Swapping residues in a nanobody against an anti-sigma factor antagonist

The target was an anti-sigma factor antagonist from a Phycisphaerae bacterium.

Target sequence: MKMDWEQHKRGAVLRLSGEFTIDDSESMRRRCKQWMDESNTGLIVECSDLERMDSSGLDAMLWLQEELDRRGLTMRLVALSGQPAIAMAVTRLDRRFQLNETVEMAARQMGGARWGGQAA

Starting nanobody, numbered sequentially rather than by an antibody scheme: QVQLQESGGGLVQAGGSLRLSCAASGSISSNYIMGWYRQAPGKQRELVAAISSSGIIFYANSVKGRFTISRDNAANTVYLQMNSLKPEDTAVYYCNVAFLIGGLVEVEYWGQGTQVTVSS

Backbone model:
Amino acid sequence: MKMDWEQHKRGAVLRLSGEFTIDDSESMRRRCKQWMDESNTGLIVECSDLERMDSSGLDAMLWLQEELDRRGLTMRLVALSGQPAIAMAVTRLDRRFQLNETVEMAARQMGGARWGGQAA
Amino acid sequence: QVQLQESGGGLVQAGGSLRLSCAASGSISSNYIMGWYRQAPGKQRELVAAISSSGIIFYANSVKGRFTISRDNAANTVYLQMNSLKPEDTAVYYCNVAFLIGGLVEVEYWGQGTQVTVSS
């Protein structure tokens, strides 16, 4: 799985591509933890090129949501489709996450509340 | 309205096999997921396997390699072939159909369940 980061003042966009399986879980958690320790902003996870998630990938995404929530930060998933959308639906995790079709839509909905961590 | 009828449950020795069937009748959306969930006494209901209207398949890690989900589109029927059964597979198995809107489960229907008991 490939992860590409784009940091902005209000928040970050993380683009996921490829397959998110047990082989990616530890490295994903480690990189996201490092990002959270270096940045204190909300997150949009862009999933248009994410092709597959198994149960381990789903657990890692839930962990990421919970870690951001503990820090008072928000996360939204964008452009979730195909097998990953099915995986979310059948595991009943679709209600755990906030979903949008585009980064612009997610950013607008997060704009009424800080993406997280940004002070006046 | 959708009605689901499960069949094929029963008592089997460890290492044995069973095949579950679930026939759906009524108004079936073209964008659906059908699948099997199970609930053991004192536990929460958990996903076993699911298949979408486009043929995307998802398995829980605990059954991957032992169980196979398939469908007959003409009969709106899904099957679960359960091989190498273990006592831990003992549960009531429920058929489910879910209709998705915007990546979320908006409508779903459940069967009454069929008991699977695996003895050592």

All structures and binding outcomes here were computed, not measured.

The I56->V variant's predicted binding underperformed the running best, the starting nanobody. In the binder's CDR2 loop, I56 had rested against target G82, Q83 and I86, whereas the variant could not be placed reliably on the target. Valine is one carbon shorter, so it may have lacked the reach to cover this patch.

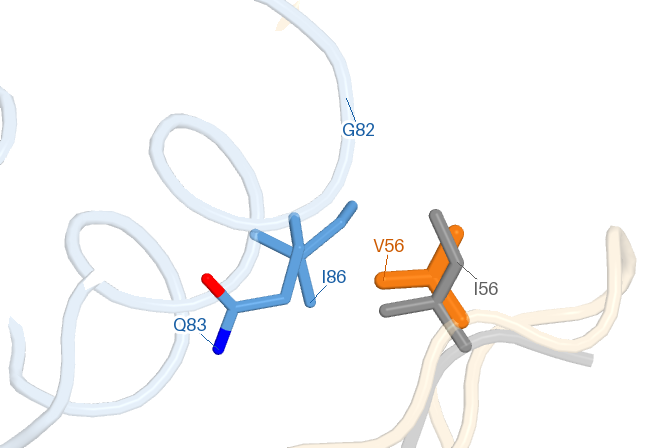
The I56->V swap beside target G82, Q83 and I86, with the old side chain gray, the new one orange and target residues blue. In every panel, a dashed line is a polar contact in that particular model; only those that persist from model to model count as bonds in the text.

Next came G102->Y, in CDR3, and the resulting binder was predicted to be looser than the running best. G102 had made no consistent contact, and the variant had no dependable binding geometry. Lost contacts cannot explain this, although the loop may have needed glycine's flexibility.

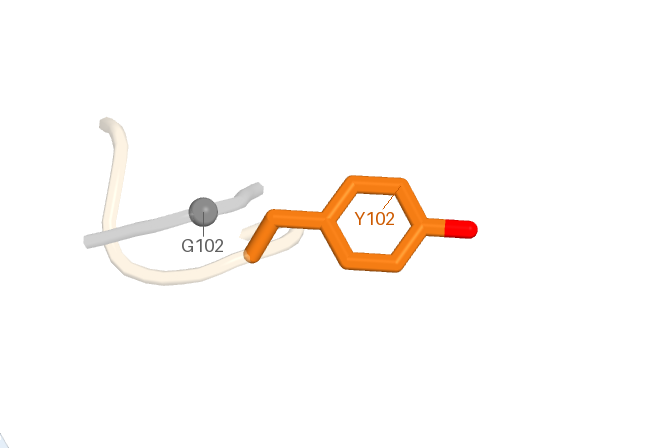
The G102->Y swap, with no target residue near enough to draw.

Bearing L100->F, the binder was expected to bind less strongly. L100, in CDR3, had only grazed target I86 and A89, and with phenylalanine the complex became uncertain. A rigid aromatic ring may have fitted this edge of the interface less easily than leucine.

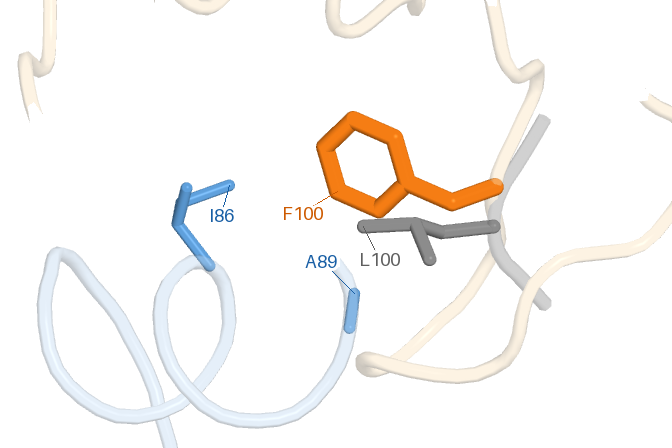
The L100->F swap near target I86 and A89.

The Y59->W/G102->S/E108->R design fell short of the running best in predicted binding. Binder Y59 had brushed target S55 and G102 had no regular partner, but E108 had formed a salt bridge with target R92. No convincing complex emerged. Putting a positive charge opposite R92 was a plausible cause, though the swaps were not separated.

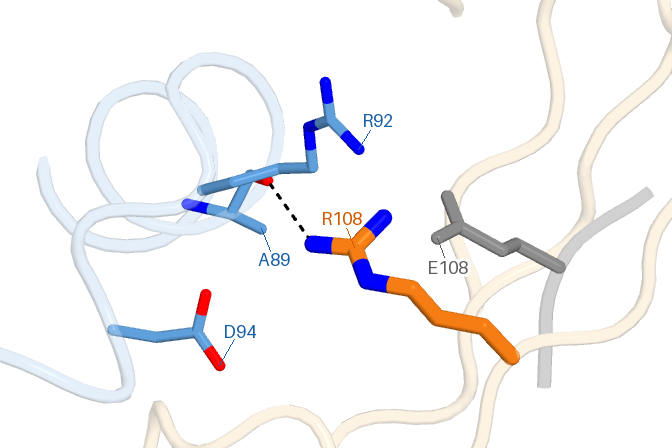
The E108->R swap with target A89, R92 and D94.

With F58->Y/G103->Y/V105->Y under evaluation, the model gave a looser binder than the running best. Binder F58 had lain against target D54, L58, A87, V90 and T91, while G103 skimmed D94 and L99. Binder V105 had touched target A89 and made a backbone hydrogen bond to D94. The variant's placement was unreliable, perhaps through added bulk, but no single tyrosine could be blamed.

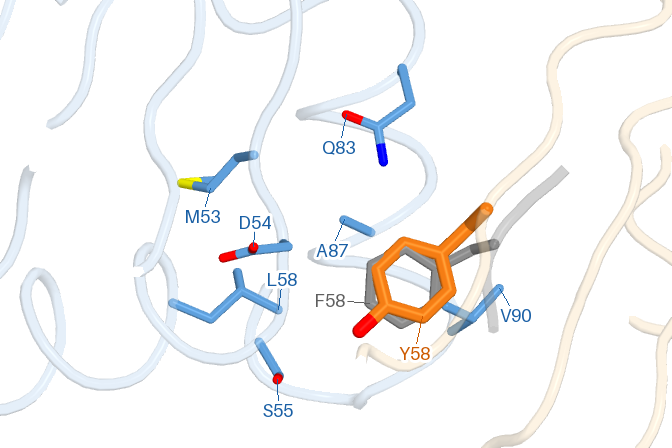
The F58->Y swap among target residues including D54, L58, A87 and V90.

Carrying V105->G alone, the binder was predicted to hold the target less strongly, and no clear arrangement was found. Glycine can still make backbone hydrogen bonds, but it has no side chain to set against target A89. Its extra flexibility may also have unsettled the stretch of CDR3 that bonded to target D94.

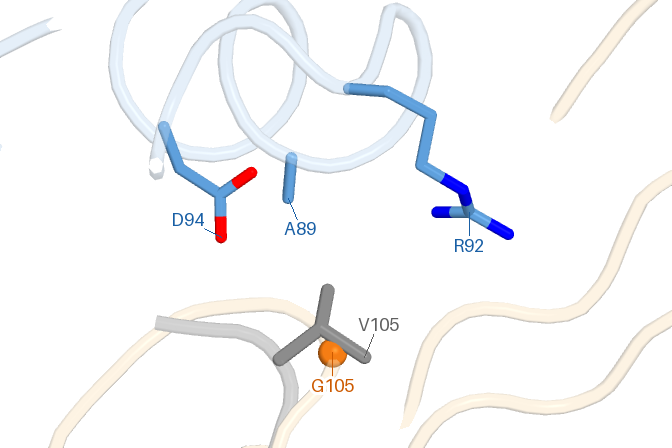
The V105->G variant laid onto the earlier design's pose, with target A89, R92 and D94.

The A98->L/E108->D variant outperformed the running best in predicted binding. Binder A98 had lacked a steady contact, whereas leucine just reached target A89, V90 and R92. D108 kept the salt bridge to R92 on a shorter side chain. Nearby, binder L100 now settled against target A89 and V105 against D94, suggesting a snugger CDR3. Neither swap could be credited alone, and both were carried forward in the new running best.

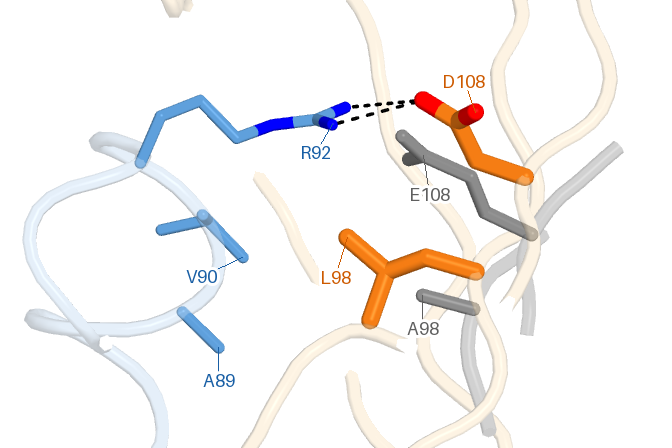
The A98->L and E108->D swaps with target A89, V90 and R92.

The next design, F58->Y/G103->P/V105->T, was modelled as a far looser binder than the running best, with no trustworthy placement. Binder F58 had covered the patch around target A87 and V90, and G103 had grazed D94. V105 had pressed on target A89 and D94, its backbone bonding to D94 and R95. Proline restricts a backbone and threonine makes a valine site more polar, so either might have disturbed CDR3.

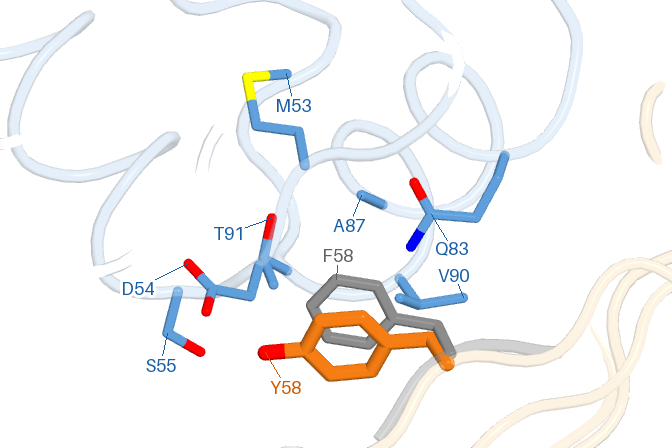
The F58->Y swap laid onto the earlier design's pose, near target residues including D54, A87, V90 and T91.

Bearing N96->Q, the binder was predicted to bind far less strongly. N96, at the base of CDR3, had hydrogen-bonded to target R92, and the variant could not be positioned with confidence. Glutamine offers the same amide one carbon farther out, so this bond probably depended on exact reach.

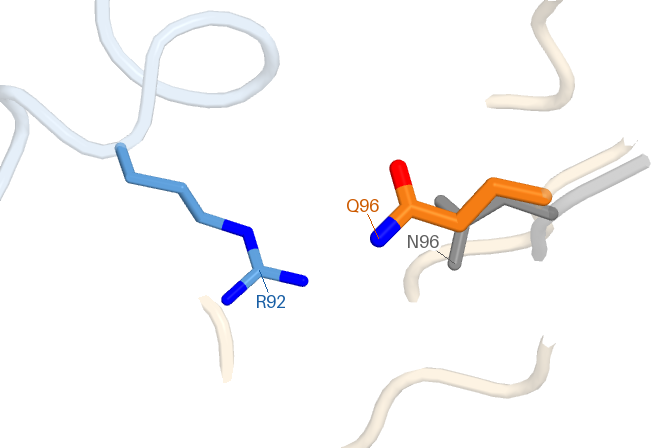
The N96->Q swap beside target R92.

The F58->Y/E106->Y variant's computed binding roughly paralleled the running best. Binder Y58 kept contact with target A87, V90 and T91 but not D54 or L58. Y106 gave up the glutamate's salt bridge to target R95 and only skimmed A89, R92, D94 and R95. Binder N61 gained a hydrogen bond to target S55, while L100 came away from A89. Gains and losses may have balanced, and neither swap was kept. Tyrosine at 58 was evidently tolerable, at least in this pairing.

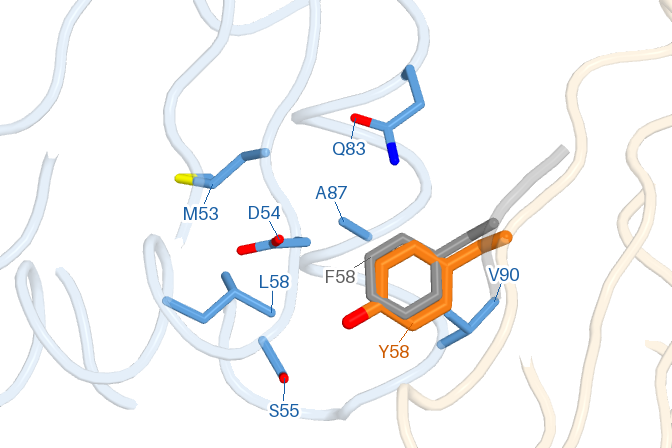
The F58->Y swap among target residues including S55, L58, A87 and V90.

When L104->S was evaluated, the predicted result was a looser binder than the running best. L104, in CDR3, had leaned on target D94 and R95, whereas serine scarcely reached D94 and L99. Binder L98 gained contact with target A89, but L100 lost it, and E106 lost its salt bridge to R95. Charged residues have carbon stems that leucine can cover, and serine was probably too small for that job.

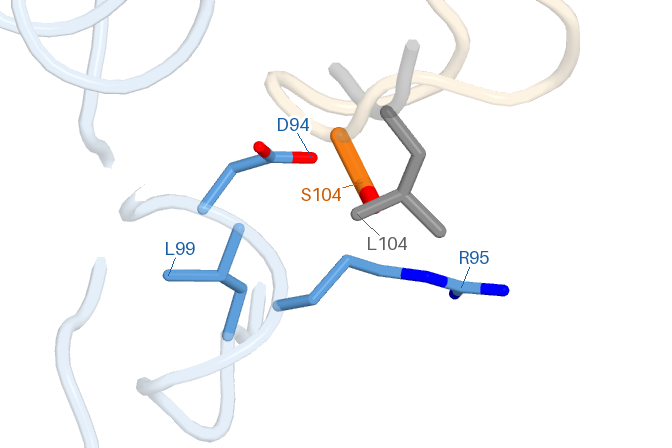
The L104->S swap with target D94, R95 and L99.

With F58->V/V105->I/E106->D, the binder was expected to bind more strongly. Binder V58 gave up target D54, L58 and T91 but kept A87 and V90 and added I86, a nonpolar group suited to valine. I105 preserved the backbone bonds to target D94 and R95 and extended its side-chain contacts from A89 and D94 to R92. Binder W110 also came against R92. D106 had no steady partner, so the gain came despite losing the salt bridge to R95. All three swaps entered the running best, their separate effects unknown.

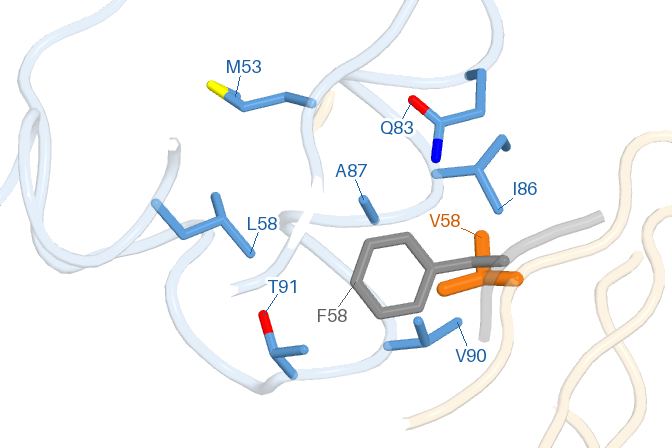
The F58->V swap among target residues including L58, I86, A87, V90 and T91.

The N96->D/G102->Y/G103->W design greatly underperformed the running best in predicted binding, and its complex was uncertain. Binder N96 had bonded to target R92, while both glycines had lightly touched L99, and G103 also D94. Aspartate might seem a natural partner for arginine, but it came with two large rings in a flexible turn, so its own effect could not be read.

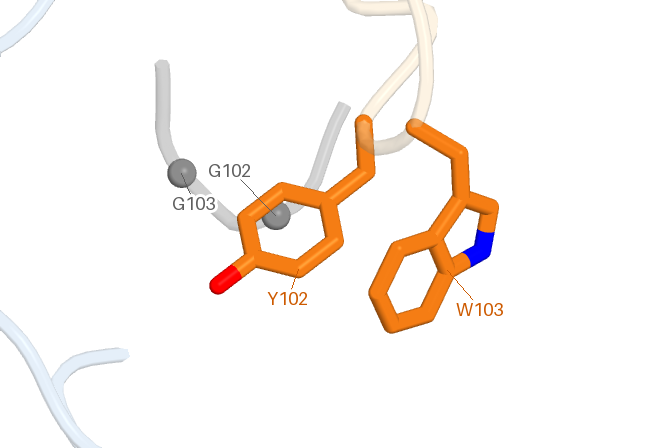
The G102->Y and G103->W swaps laid onto the earlier design's pose, with no target residue near enough to draw.

Then N96->K/L100->E/I105->R was evaluated, giving a far looser predicted binder than the running best. Binder K96 lost the hydrogen bond to target R92, and E100 lost leucine's contact with A89. R105 merely grazed R95, without isoleucine's packing or backbone bonds. Binder Y37 and W110 also let go of R92, and L104 of D94. Charges at two nonpolar sites, plus a lysine where R92 had been held, probably disrupted the interface together.

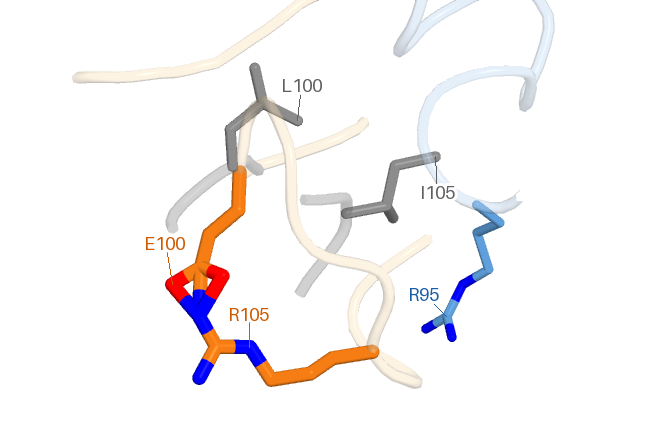
The I105->R and L100->E swaps near target R95, with the old binder laid onto the new pose.

Bearing S52->K/N96->S/L104->F, the binder was computed to bind much less strongly, with no reliable orientation. Binder S52 had sat against target I86, N96 had bonded to R92, and L104 had covered D94 and R95. A long charged side chain beside I86, a shortened partner for R92 and a bulky ring were each possible causes.

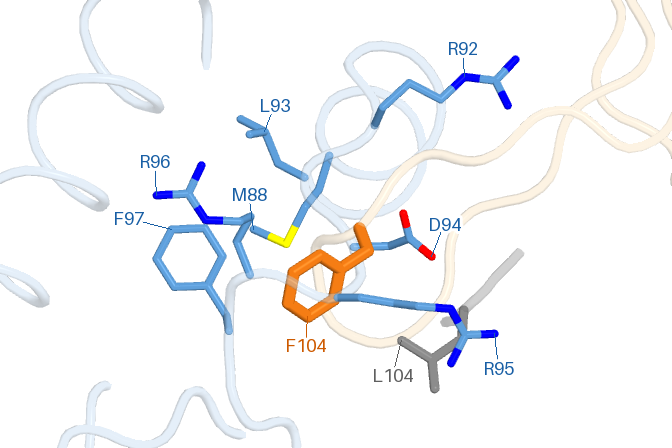
The L104->F swap laid onto the earlier design's pose, near target residues including R92, D94 and R95.

The I105->F variant's predicted binding fell far below the running best. Isoleucine had fitted against target A89, R92 and D94 while its backbone bonded to D94 and R95, and phenylalanine left no credible complex. Since glycine had also fared poorly here, the site seemed to prefer a medium-sized, branched side chain.

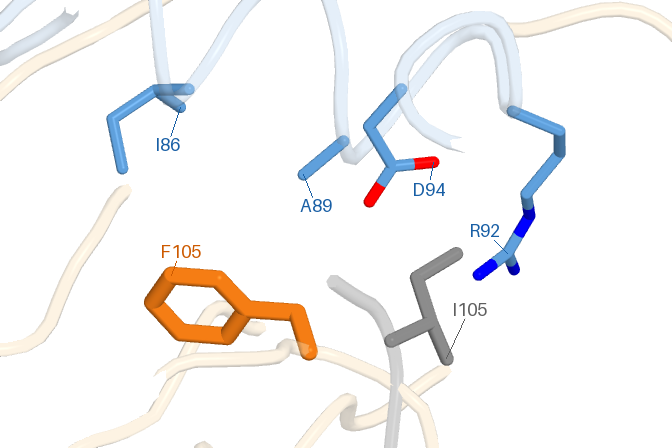
The I105->F swap with target I86, A89, R92 and D94.

The next swap was G103->L, and the resulting binder was predicted to be tighter than the running best. Glycine had only brushed target D94 and L99, whereas leucine nestled against L80 and L99. Covering these nonpolar side chains apparently outweighed the loss of binder L100's contact with target A89 and W110's with R92. Tyrosine, proline and tryptophan here had appeared only alongside other swaps, so those losses had not shown that glycine was required. L103 joined the running best.

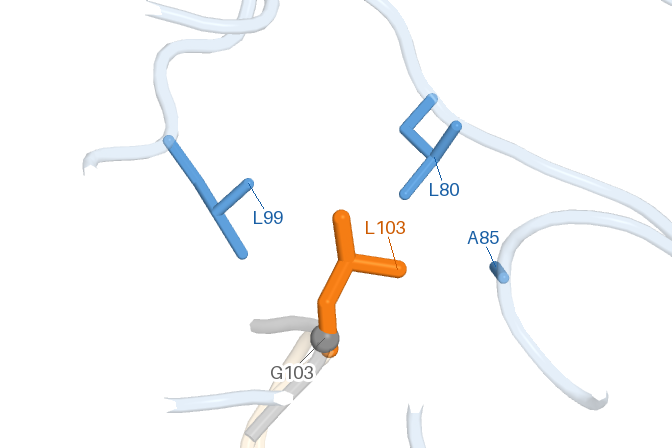
The G103->L swap with target L80, A85 and L99.

Carrying D108->W, the binder was expected to bind far less strongly. Aspartate had formed a salt bridge with target R92, and the variant could not be placed convincingly. Tryptophan removed the negative charge and added considerable bulk, either of which could have mattered.

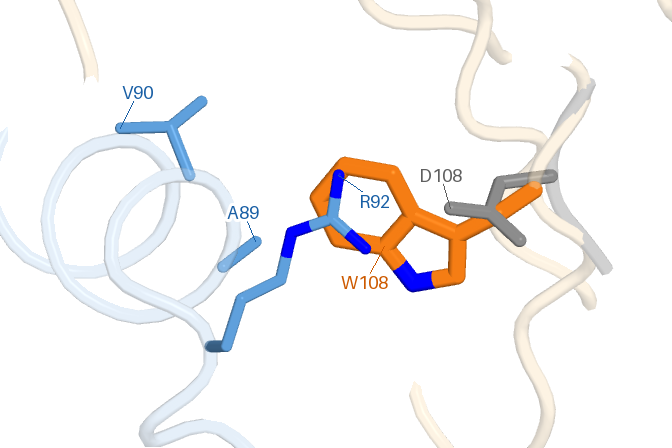
The D108->W variant laid onto the earlier design's pose, with target A89, V90 and R92.

The I57->L/L98->F/L104->D variant trailed the running best by a wide margin in predicted binding, and its position was uncertain. Binder I57 had scarcely touched target Q83, but L98 had rested on V90, and L104 on D94 and R95. Phenylalanine may have crowded V90, and aspartate may have been repelled by D94, though neither was tested alone.

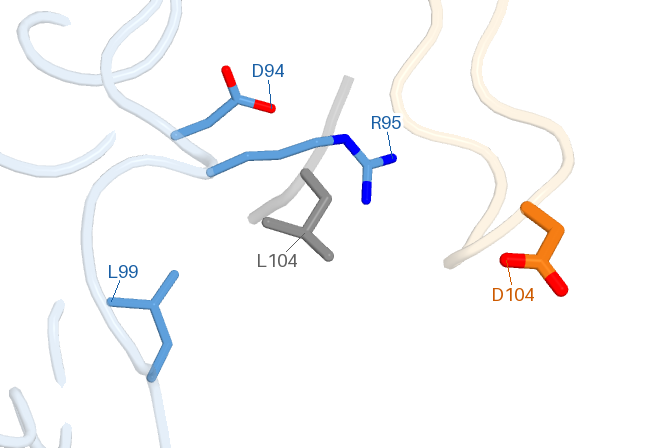
The L104->D swap laid onto the earlier design's pose, with target D94, R95 and L99.

The best design overall carried F58->V/A98->L/G103->L/V105->I/E106->D/E108->D. Its predicted binding was far better than the starting nanobody's, although the modelled interface was only moderately certain.

Final sequence: QVQLQESGGGLVQAGGSLRLSCAASGSISSNYIMGWYRQAPGKQRELVAAISSSGIIVYANSVKGRFTISRDNAANTVYLQMNSLKPEDTAVYYCNVLFLIGLLIDVDYWGQGTQVTVSS

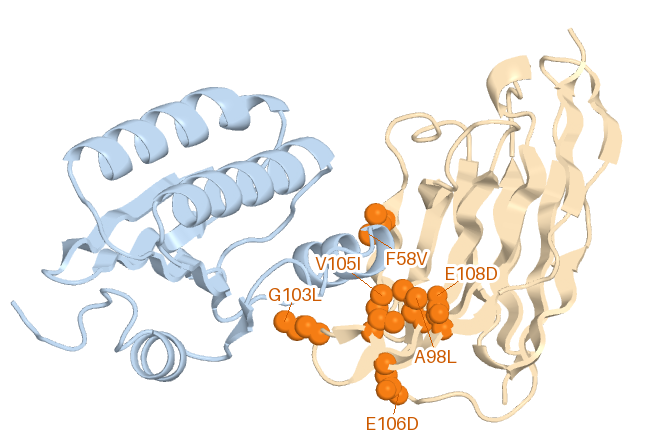
The whole final complex, with the target pale blue, the binder pale orange and side chains that differ from the start as orange spheres.

The predictions favored nonpolar cover for the target helix bearing I86, A87 and V90. Binder I33, L47, A50, S52, I56, V58 and L98 supplied it, with isoleucine preferred to valine at 56. Target R92 was the polar anchor, held by hydrogen bonds from binder Y37 and N96 and a salt bridge from 108. Y37 also bonded to the backbone of target V90. Asparagine at 96 and an acidic residue at 108 were favored.

Along CDR3, the predictions favored leucine at 103 against target L80 and L99, leucine at 104 over D94 and R95, and isoleucine or valine at 105, with its backbone bonded to those same two residues. The salt bridge from 106 appeared dispensable. At the rim, binder N61 bonded to target S55, while binder K64 sat near the like charge of target R52, a possible repulsion that went untested.

The predictions disfavored aromatic rings at binder positions 100, 102, 105 and 108, and shrinking 104 to serine or 105 to glycine. Designs that put positive charge at 96 or 108, by target R92, also fared poorly, though always with other swaps present. Overall, the modelled target preferred medium-sized aliphatic side chains around a precisely held arginine.